A glycine, the one residue with no side chain, sits between two valines in a loop of our target, a RidA family protein. Beside that loop, helices present glutamates and an arginine, so the site mixes greasy surface, exposed backbone and charge.

Target sequence: MTRFKLTAPGSWGEKSAKNYSYSMVMEVDGRVELSGQGGWNPDTLDFPVGVPIEAEINQAFDNVAFMLRQIGLDWTNVAHVNSYHTLEPDGTILAATAEMARQFRKRMPDHKPIWTCLGVAVLGDPKMHVEIRVTAFRV

The starting binder, an 81-residue helical miniprotein: EEELLKKFTPEEKEIGVRILKKFMKDAPKGTAEAVYEGLTDEEKALVSKVAALAGIKDPVDAAKKLNKVIYEYARDSDLLQ

This is the structural model for those sequences.
């Protein structure tokens, strides 16, 4: 009678389960939670260097979209976003929050998710500058 | 800082997009220094122009500045794959 389903689809889902013993997707009663997604290159699973934060955030949004597609969903199913950002050289996350809002408008033109946005000292890989945690709903 | 884009010719904007794409595709195995060193002479000339205009001494930092300046143009022109 386990109400939740755990899966680790795709190349980095399989890598996470094998190497770090965690899943990418949890579903219970039509509510879907994703593990945090970063802006890694989906083919190499490494991070770009020397690119603006907007490019990394765009890739993170694409990686969320990829993971949602593995279970038949997309960004239009997302109601809740948590995002975590390392500081830019100016000591702020202002460029990151502006790009997050631009991406919300692009990917979810017909609704506005609830959102918590934090600055953090470091993420799980020191090359990461963004991580995005989403809650989605099938219906 | 956004004024830098206004000082680029159409050809220089195309060069800037090529540089940005190299940083986006090639960076996973190296450093920003390695990507910069692999640029063509034409591409390094644009980085040098940015360095001079922005008062940046380190050419890798100038390349990062160029990538920041060109990103919105490249995105809004649908030039990123």
């Amino acid at each position: 009678m386990t109400r939740f389903k755990l899966t680790a689809p795709g190349s980095w889902g399989e890598k996470s389960a094998k190497n770090y013993s965690y899943s990418m997707v949890m579903e219970v009663d039509g509510r879907v939670e994703l593990s945090g997604q970063g802006g890694w290159n989906p083919d190499t699973l490494d991070f770009p260097v020397g690119v603006p934060i907007e490019a990394e955030i765009n890739q993170a949004f694409d990686n969320v979209a990829f993971m949602l597609r593995q279970i038949g969903l997309d960004w239009t199913n997302v109601a809740h976003v948590n995002s975590y950002h390392t500081l830019e050289p100016d000591g702020t996350i202002l460029a990151a929050t502006a790009e997050m809002a631009r991406q919300f408008r692009k990917r979810m033109p017909d609704h506005k998710p609830i959102w918590t946005c934090l600055g953090v000292a470091v993420l799980g890989d020191p090359k990461m500058h963004v991580e995005i945690r989403v809650t989605a709903f099938r219906v | 800082e956004e004024e830098l884009l206004k000082k680029f010719t159409p050809e220089e904007k195309e060069i800037g997009v090529r540089i940005l794409k190299k940083f986006m595709k090639d960076a996973p195995k190296g450093t920003a220094e390695a990507v910069y060193e692999g640029l063509t002479d034409e591409e390094k000339a644009l980085v040098s122009k940015v360095a001079a205009l922005a008062g940046i001494k380190d050419p890798v930092d100038a390349a990062k500045k160029l990538n920041k300046v060109i990103y919105e143009y490249a995105r809004d022109s649908d030039l990123l794959q």

Nothing here is measured in a lab: structures and binding effects alike are computed. Each design modifies the parent sequence, the best so far, and is compared with it. Residues belong to the binder unless marked as the target's.

## Design 1: Loop and helix

What happens with P to E at position 28, N to Y at 67 and K to W at 68? Loop residue P28 rests on target T44 and D46. In helix 5, N67 hydrogen-bonds to the target's G50 backbone and K68 pairs with target E54.

Prediction: This is expected to be a much weaker binder, with no reliable pose. Losing two polar contacts may contribute.

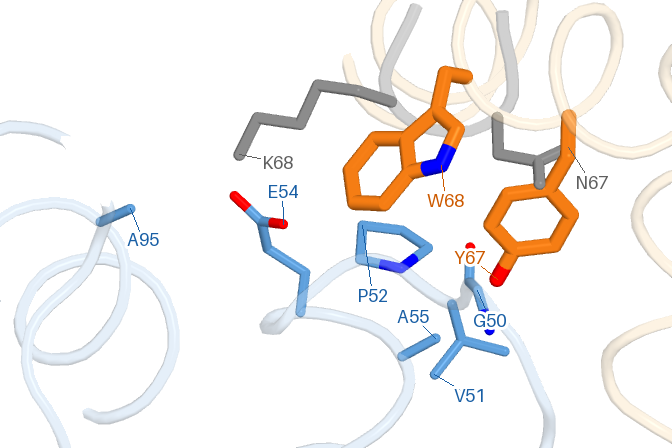
Y67 and W68 near target G50 and E54, with old side chains gray, new ones orange and target residues blue. These views use one predicted model apiece and draw its polar contacts as dashes; the text follows the consensus of the predictions, so the two can differ.

## Design 2: Positions 20, 27 and 28

How about L to V at position 20, A to M at 27 and P to Y at 28? L20 grazes target P52, A27 meets target P48 and V49, and P28 meets target T44 and D46.

Prediction: Predicted affinity falls sharply, and placement becomes uncertain. Two larger side chains may crowd the loop.

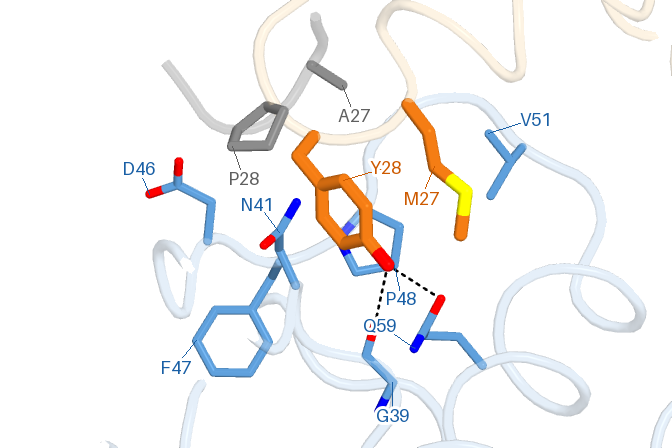
M27 and Y28 near target D46, F47 and P48.

## Design 3: Phenylalanine and glutamine

What about P to F at position 28 with A to Q at 32? The proline touches target T44 and D46, and the alanine, in helix 3, touches target V49.

Prediction: The pair is expected to hurt badly. No dependable pose emerges, and either added bulk could be responsible.

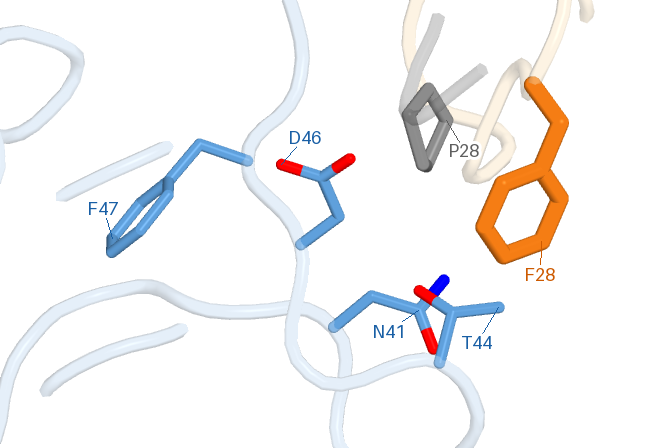
F28 overlaid on the parent's pose, near target T44 and D46.

## Design 4: Position 32 alone

What does A to Y at position 32 do where alanine meets target V49?

Prediction: The modelled interface deteriorates severely, leaving no convincing arrangement. This spot probably has room only for something small.

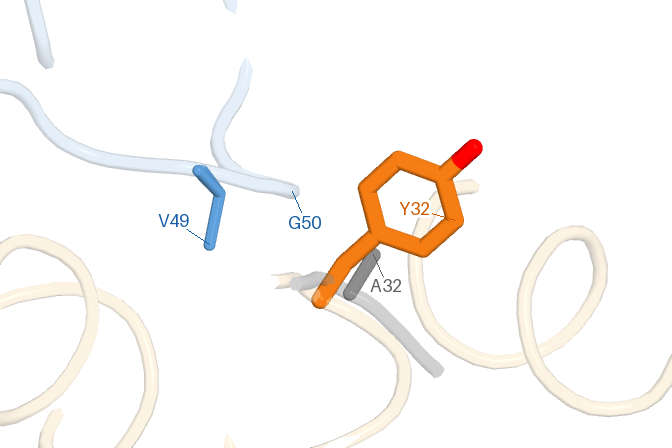
Y32 near target V49 and G50.

## Design 5: Two isoleucines

What follows from F to I at position 23 and A to I at 27? F23, in helix 2, lies against target G50, and A27 against target P48 and V49.

Prediction: Predicted affinity holds about level, and the parent sequence stays. I23 shifts to target V51, while I27 reaches target N41, D46, F47 and P48. K64 leaves target G50, so gains and losses may cancel.

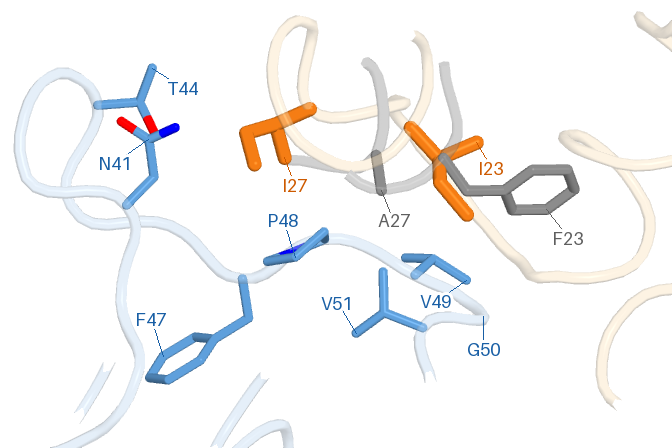
I23 and I27 along target F47 through V51.

## Design 6: Positions 67 and 75

How do N to L at position 67 and R to D at 75 fare? N67 bonds to the target's G50 backbone, while R75 pairs with target E99 and leans on target R102.

Prediction: The design is expected to be a weaker binder, its pose unresolved. Leucine's side chain cannot hydrogen-bond, and aspartate may repel target E99.

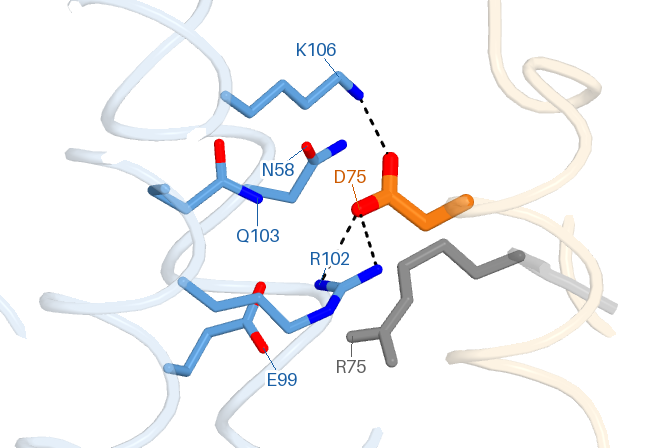
D75 near target E99 and R102.

## Design 7: Two hydroxyls

What comes of L to Y at position 20 with P to S at 28? L20 skims target P52, and P28 sits on target T44 and D46.

Prediction: Predicted affinity rises, and both substitutions carry forward. Y20 reaches target A55, S28 only brushes target D46, and M24 settles against target P48 and V51, although R75 loses its salt bridge. A longer reach or a more flexible loop could explain the gain.

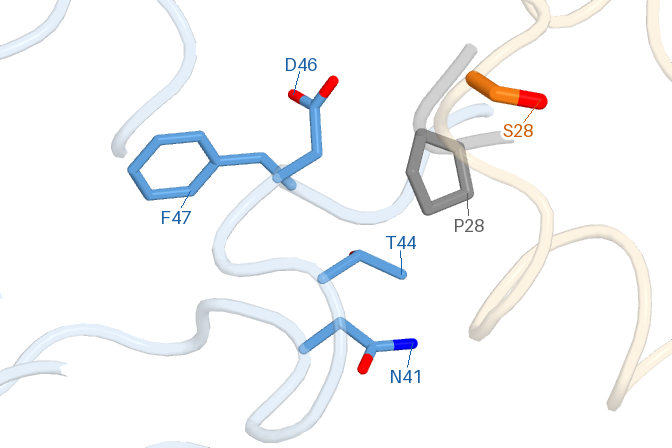
S28 near target T44 and D46.

## Design 8: Position 71

What does Y to Q at position 71 change? This helix 5 tyrosine touches target P52, E54, A55, N58 and E99, and hydrogen-bonds to the target's E99, R102 and E54 backbone.

Prediction: The substitution is expected to hurt greatly. Glutamine keeps only target P52 and E54, suggesting that the broad ring is needed to span the site.

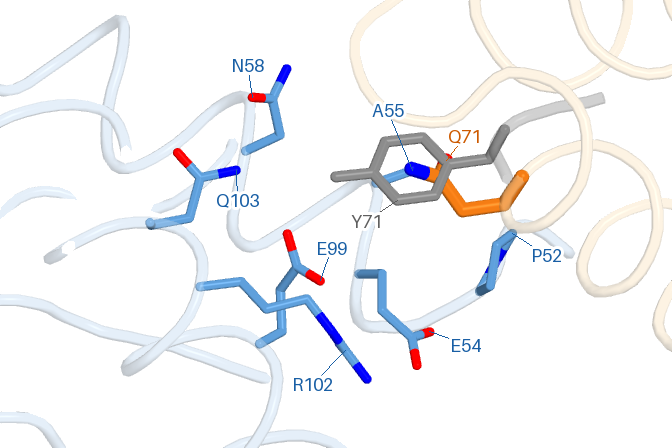
Q71 near target P52, E54 and E99.

## Design 9: Position 68

And K to T at position 68, where lysine lies along target P52 and forms a salt bridge with target E54?

Prediction: Predicted affinity falls. Threonine retains the proline contact but, being short and neutral, loses the salt bridge, the likely cost.

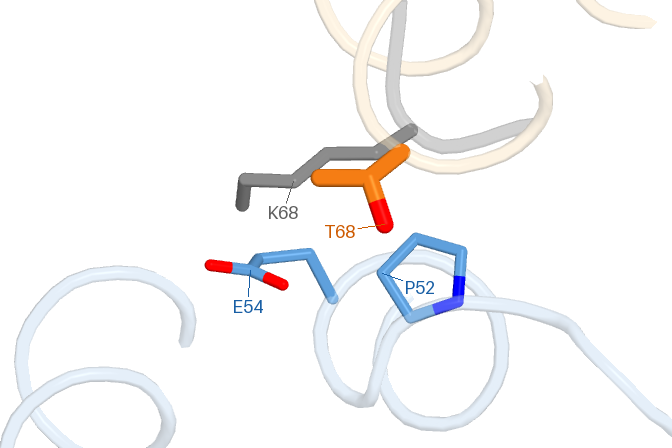
T68 beside target P52 and E54.

## Design 10: Positions 24 and 28

What happens with M to A at position 24 and S to T at 28? M24 presses against target P48 and V51, while S28 grazes target D46.

Prediction: This is expected to be a stronger binder and becomes the parent sequence. A24 hardly reaches the target, and T28 has no consistent partner. Elsewhere, Y20 moves onto target V51 and R75 regains target E99, so the benefit may be indirect.

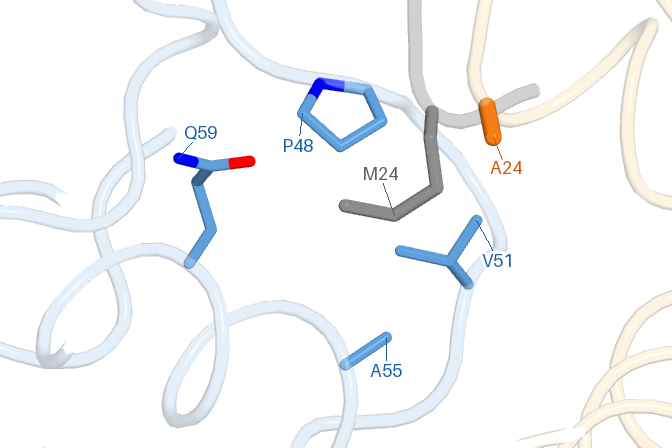
A24 near target P48 and V51.

## Design 11: Positions 31 and 75

How about T to I at position 31 with R to N at 75? Loop residue T31 brushes target V49, and R75 contacts target E99 and R102.

Prediction: Predicted affinity falls steeply, with no trustworthy pose. Losing arginine's charge is a plausible cause, though neither substitution is tested alone.

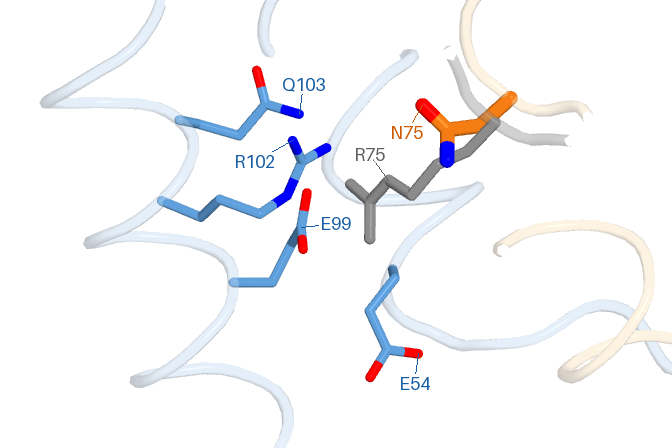
N75 near target E99 and R102.

## Design 12: Position 23

What does F to R at position 23 do where the ring covers target G50?

Prediction: The modelled interface deteriorates drastically, and the binder finds no clear placement. A charged side chain probably suits this valine-flanked glycine poorly.

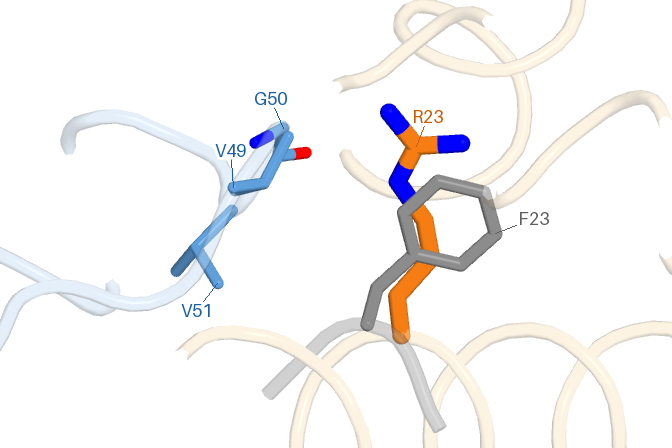
R23 near target V49, G50 and V51.

## Design 13: Two leucines and an arginine

What follows from A to L at position 32, V to L at 35 and K to R at 64? A32 touches target V49, V35 grazes it, and K64 rests on target G50.

Prediction: This is expected to be a far weaker binder. Both leucines contact target V49, but R64 disengages and D76 loses a salt bridge to target R102. Bulk at position 32 may again be unwelcome.

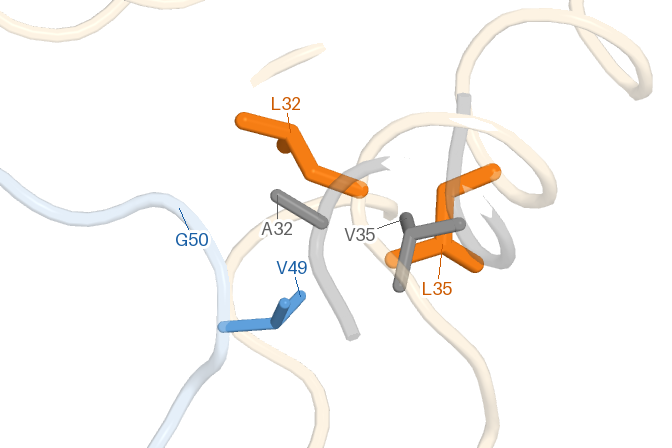
L32 and L35 near target V49 and G50.

## Design 14: The rings of helix 2

How do Y to Q at position 20 and F to L at 23 fare? The rings lie on target V51 and G50, respectively.

Prediction: Together they are expected to hurt considerably, and the pose is uncertain. Less nonpolar surface against the target's loop may be why.

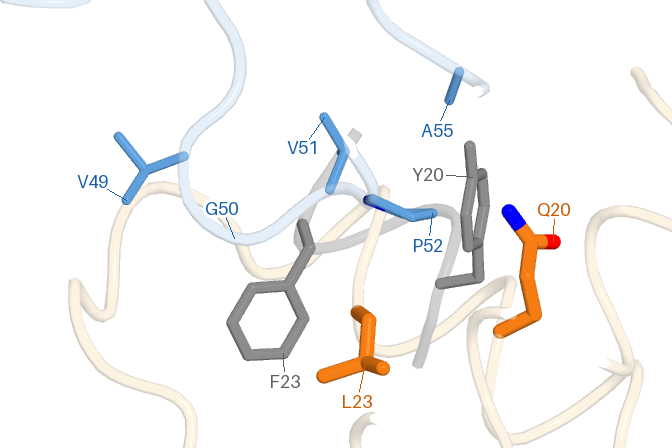
Q20 and L23 near target G50, V51 and P52.

## Design 15: Position 27

What about A to L at position 27, where alanine touches target P48?

Prediction: The modelled interface is about as good as before, and alanine stays. Leucine adds target N41, T44 and D46, but these polar neighbors may offer a greasy side chain little reward.

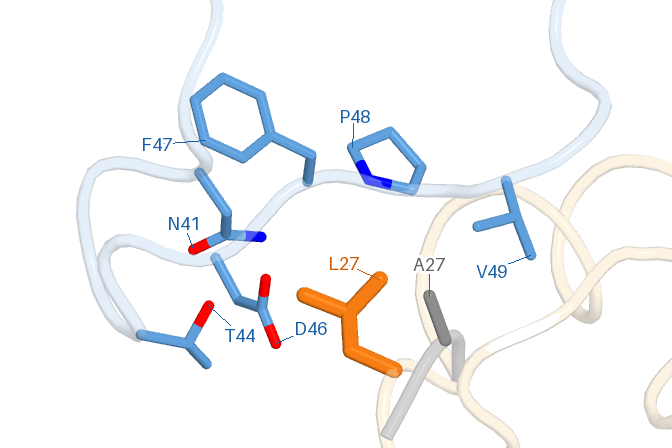
L27 near target N41, T44, D46 and P48.

## Design 16: Amide to acid

What does N to D at position 67 mean for the hydrogen bond to the target's G50 backbone?

Prediction: Predicted affinity falls dramatically, leaving no credible pose. Aspartate has asparagine's shape but lacks its hydrogen-bond donor, so it may set a negative charge against a backbone oxygen.

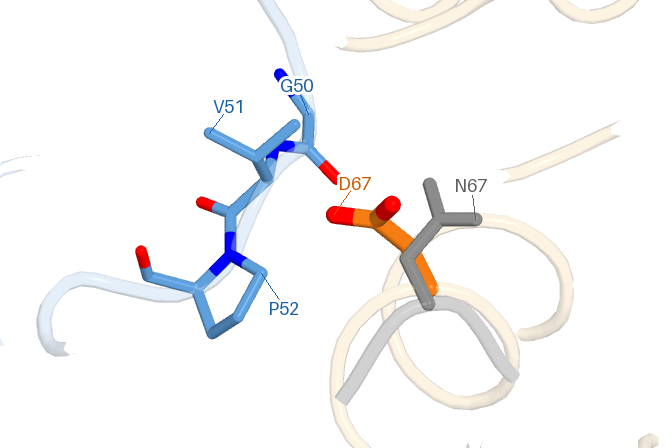
D67 overlaid on the parent's pose, near target G50.

## Design 17: Position 25

What comes of K to I at position 25, a loop residue with no lasting target contact?

Prediction: The substitution is expected to help, and it is kept. I25 nestles against target V49, and their backbones hydrogen-bond. F23 gains a backbone bond to target G50, and D26 bonds to target T44. Branched isoleucine may favor an extended backbone that aligns the two loops.

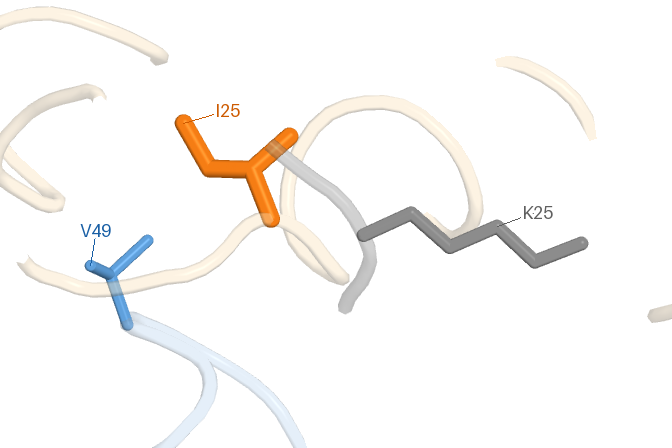
I25 beside target V49.

## Design 18: Three peripheral positions

What happens with A to R at position 24, G to M at 30 and D to E at 76? A24 skims target P48 and V51, G30 skims target V49, and D76 currently has no regular partner.

Prediction: The modelled interface improves, and all three join the parent sequence. Their own contacts hardly change and do not explain the result. Nearby, F23 adds a backbone bond to target V49, A27 meets that valine, and T28 meets target D46, perhaps reflecting a better seated loop.

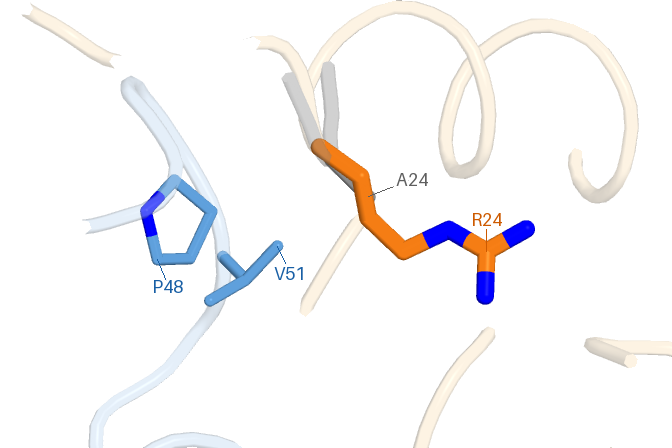
R24 near target P48 and V51.

## Design 19: Position 24 alone

And R to V at position 24, where arginine only brushes target P48 and V51?

Prediction: This is expected to be a much weaker binder. Valine contacts target P48, but F23 loses its backbone bonds to target V49 and G50. Valine suits helices less well than methionine, alanine or arginine, and may distort the end of helix 2.

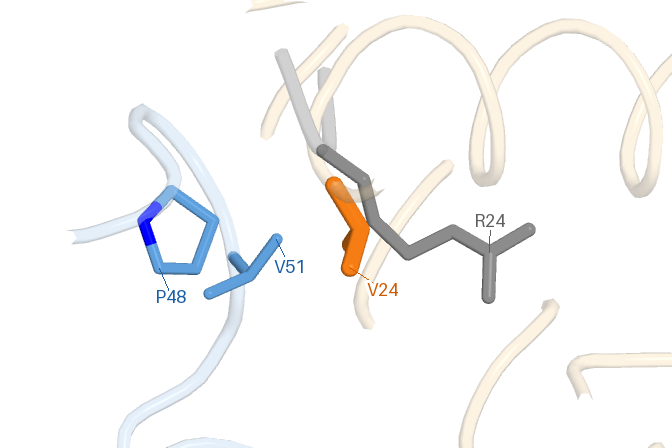
V24 near target P48 and V51.

## What this target wants

Design 18 is the overall best, with predicted affinity far above the start. It carries Y20, R24, I25, T28, M30 and E76.

Its sequence: EEELLKKFTPEEKEIGVRIYKKFRIDATKMTAEAVYEGLTDEEKALVSKVAALAGIKDPVDAAKKLNKVIYEYARESDLLQ

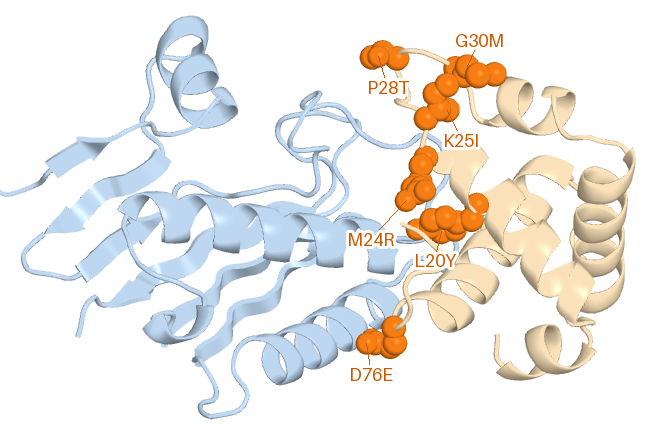
The final complex, with the target pale blue, the binder pale orange and side chains changed from the start as orange spheres.

The predictions favor a binder that pairs with the target's loop backbone to backbone: F23 with target V49 and G50, I25 with target V49, and A27 with target F47. Small polar D26 and T28 add hydrogen bonds to target T44 and D46, while the rings of Y20 and F23 and the branched I25 cover target V49 through P52.

On helix 5, they favor a hydrogen-bond donor at 67 for target G50, tyrosine at 71 across target P52, E54 and A55, and long positive side chains at 68 and probably 75 for target E54 and E99.

They disfavor bulk at 32, arginine at 23, valine at 24 and an acid at 67. Large residues at 28 also look risky, though they are only tried alongside other substitutions, and extra nonpolar contacts at 27 bring no predicted gain.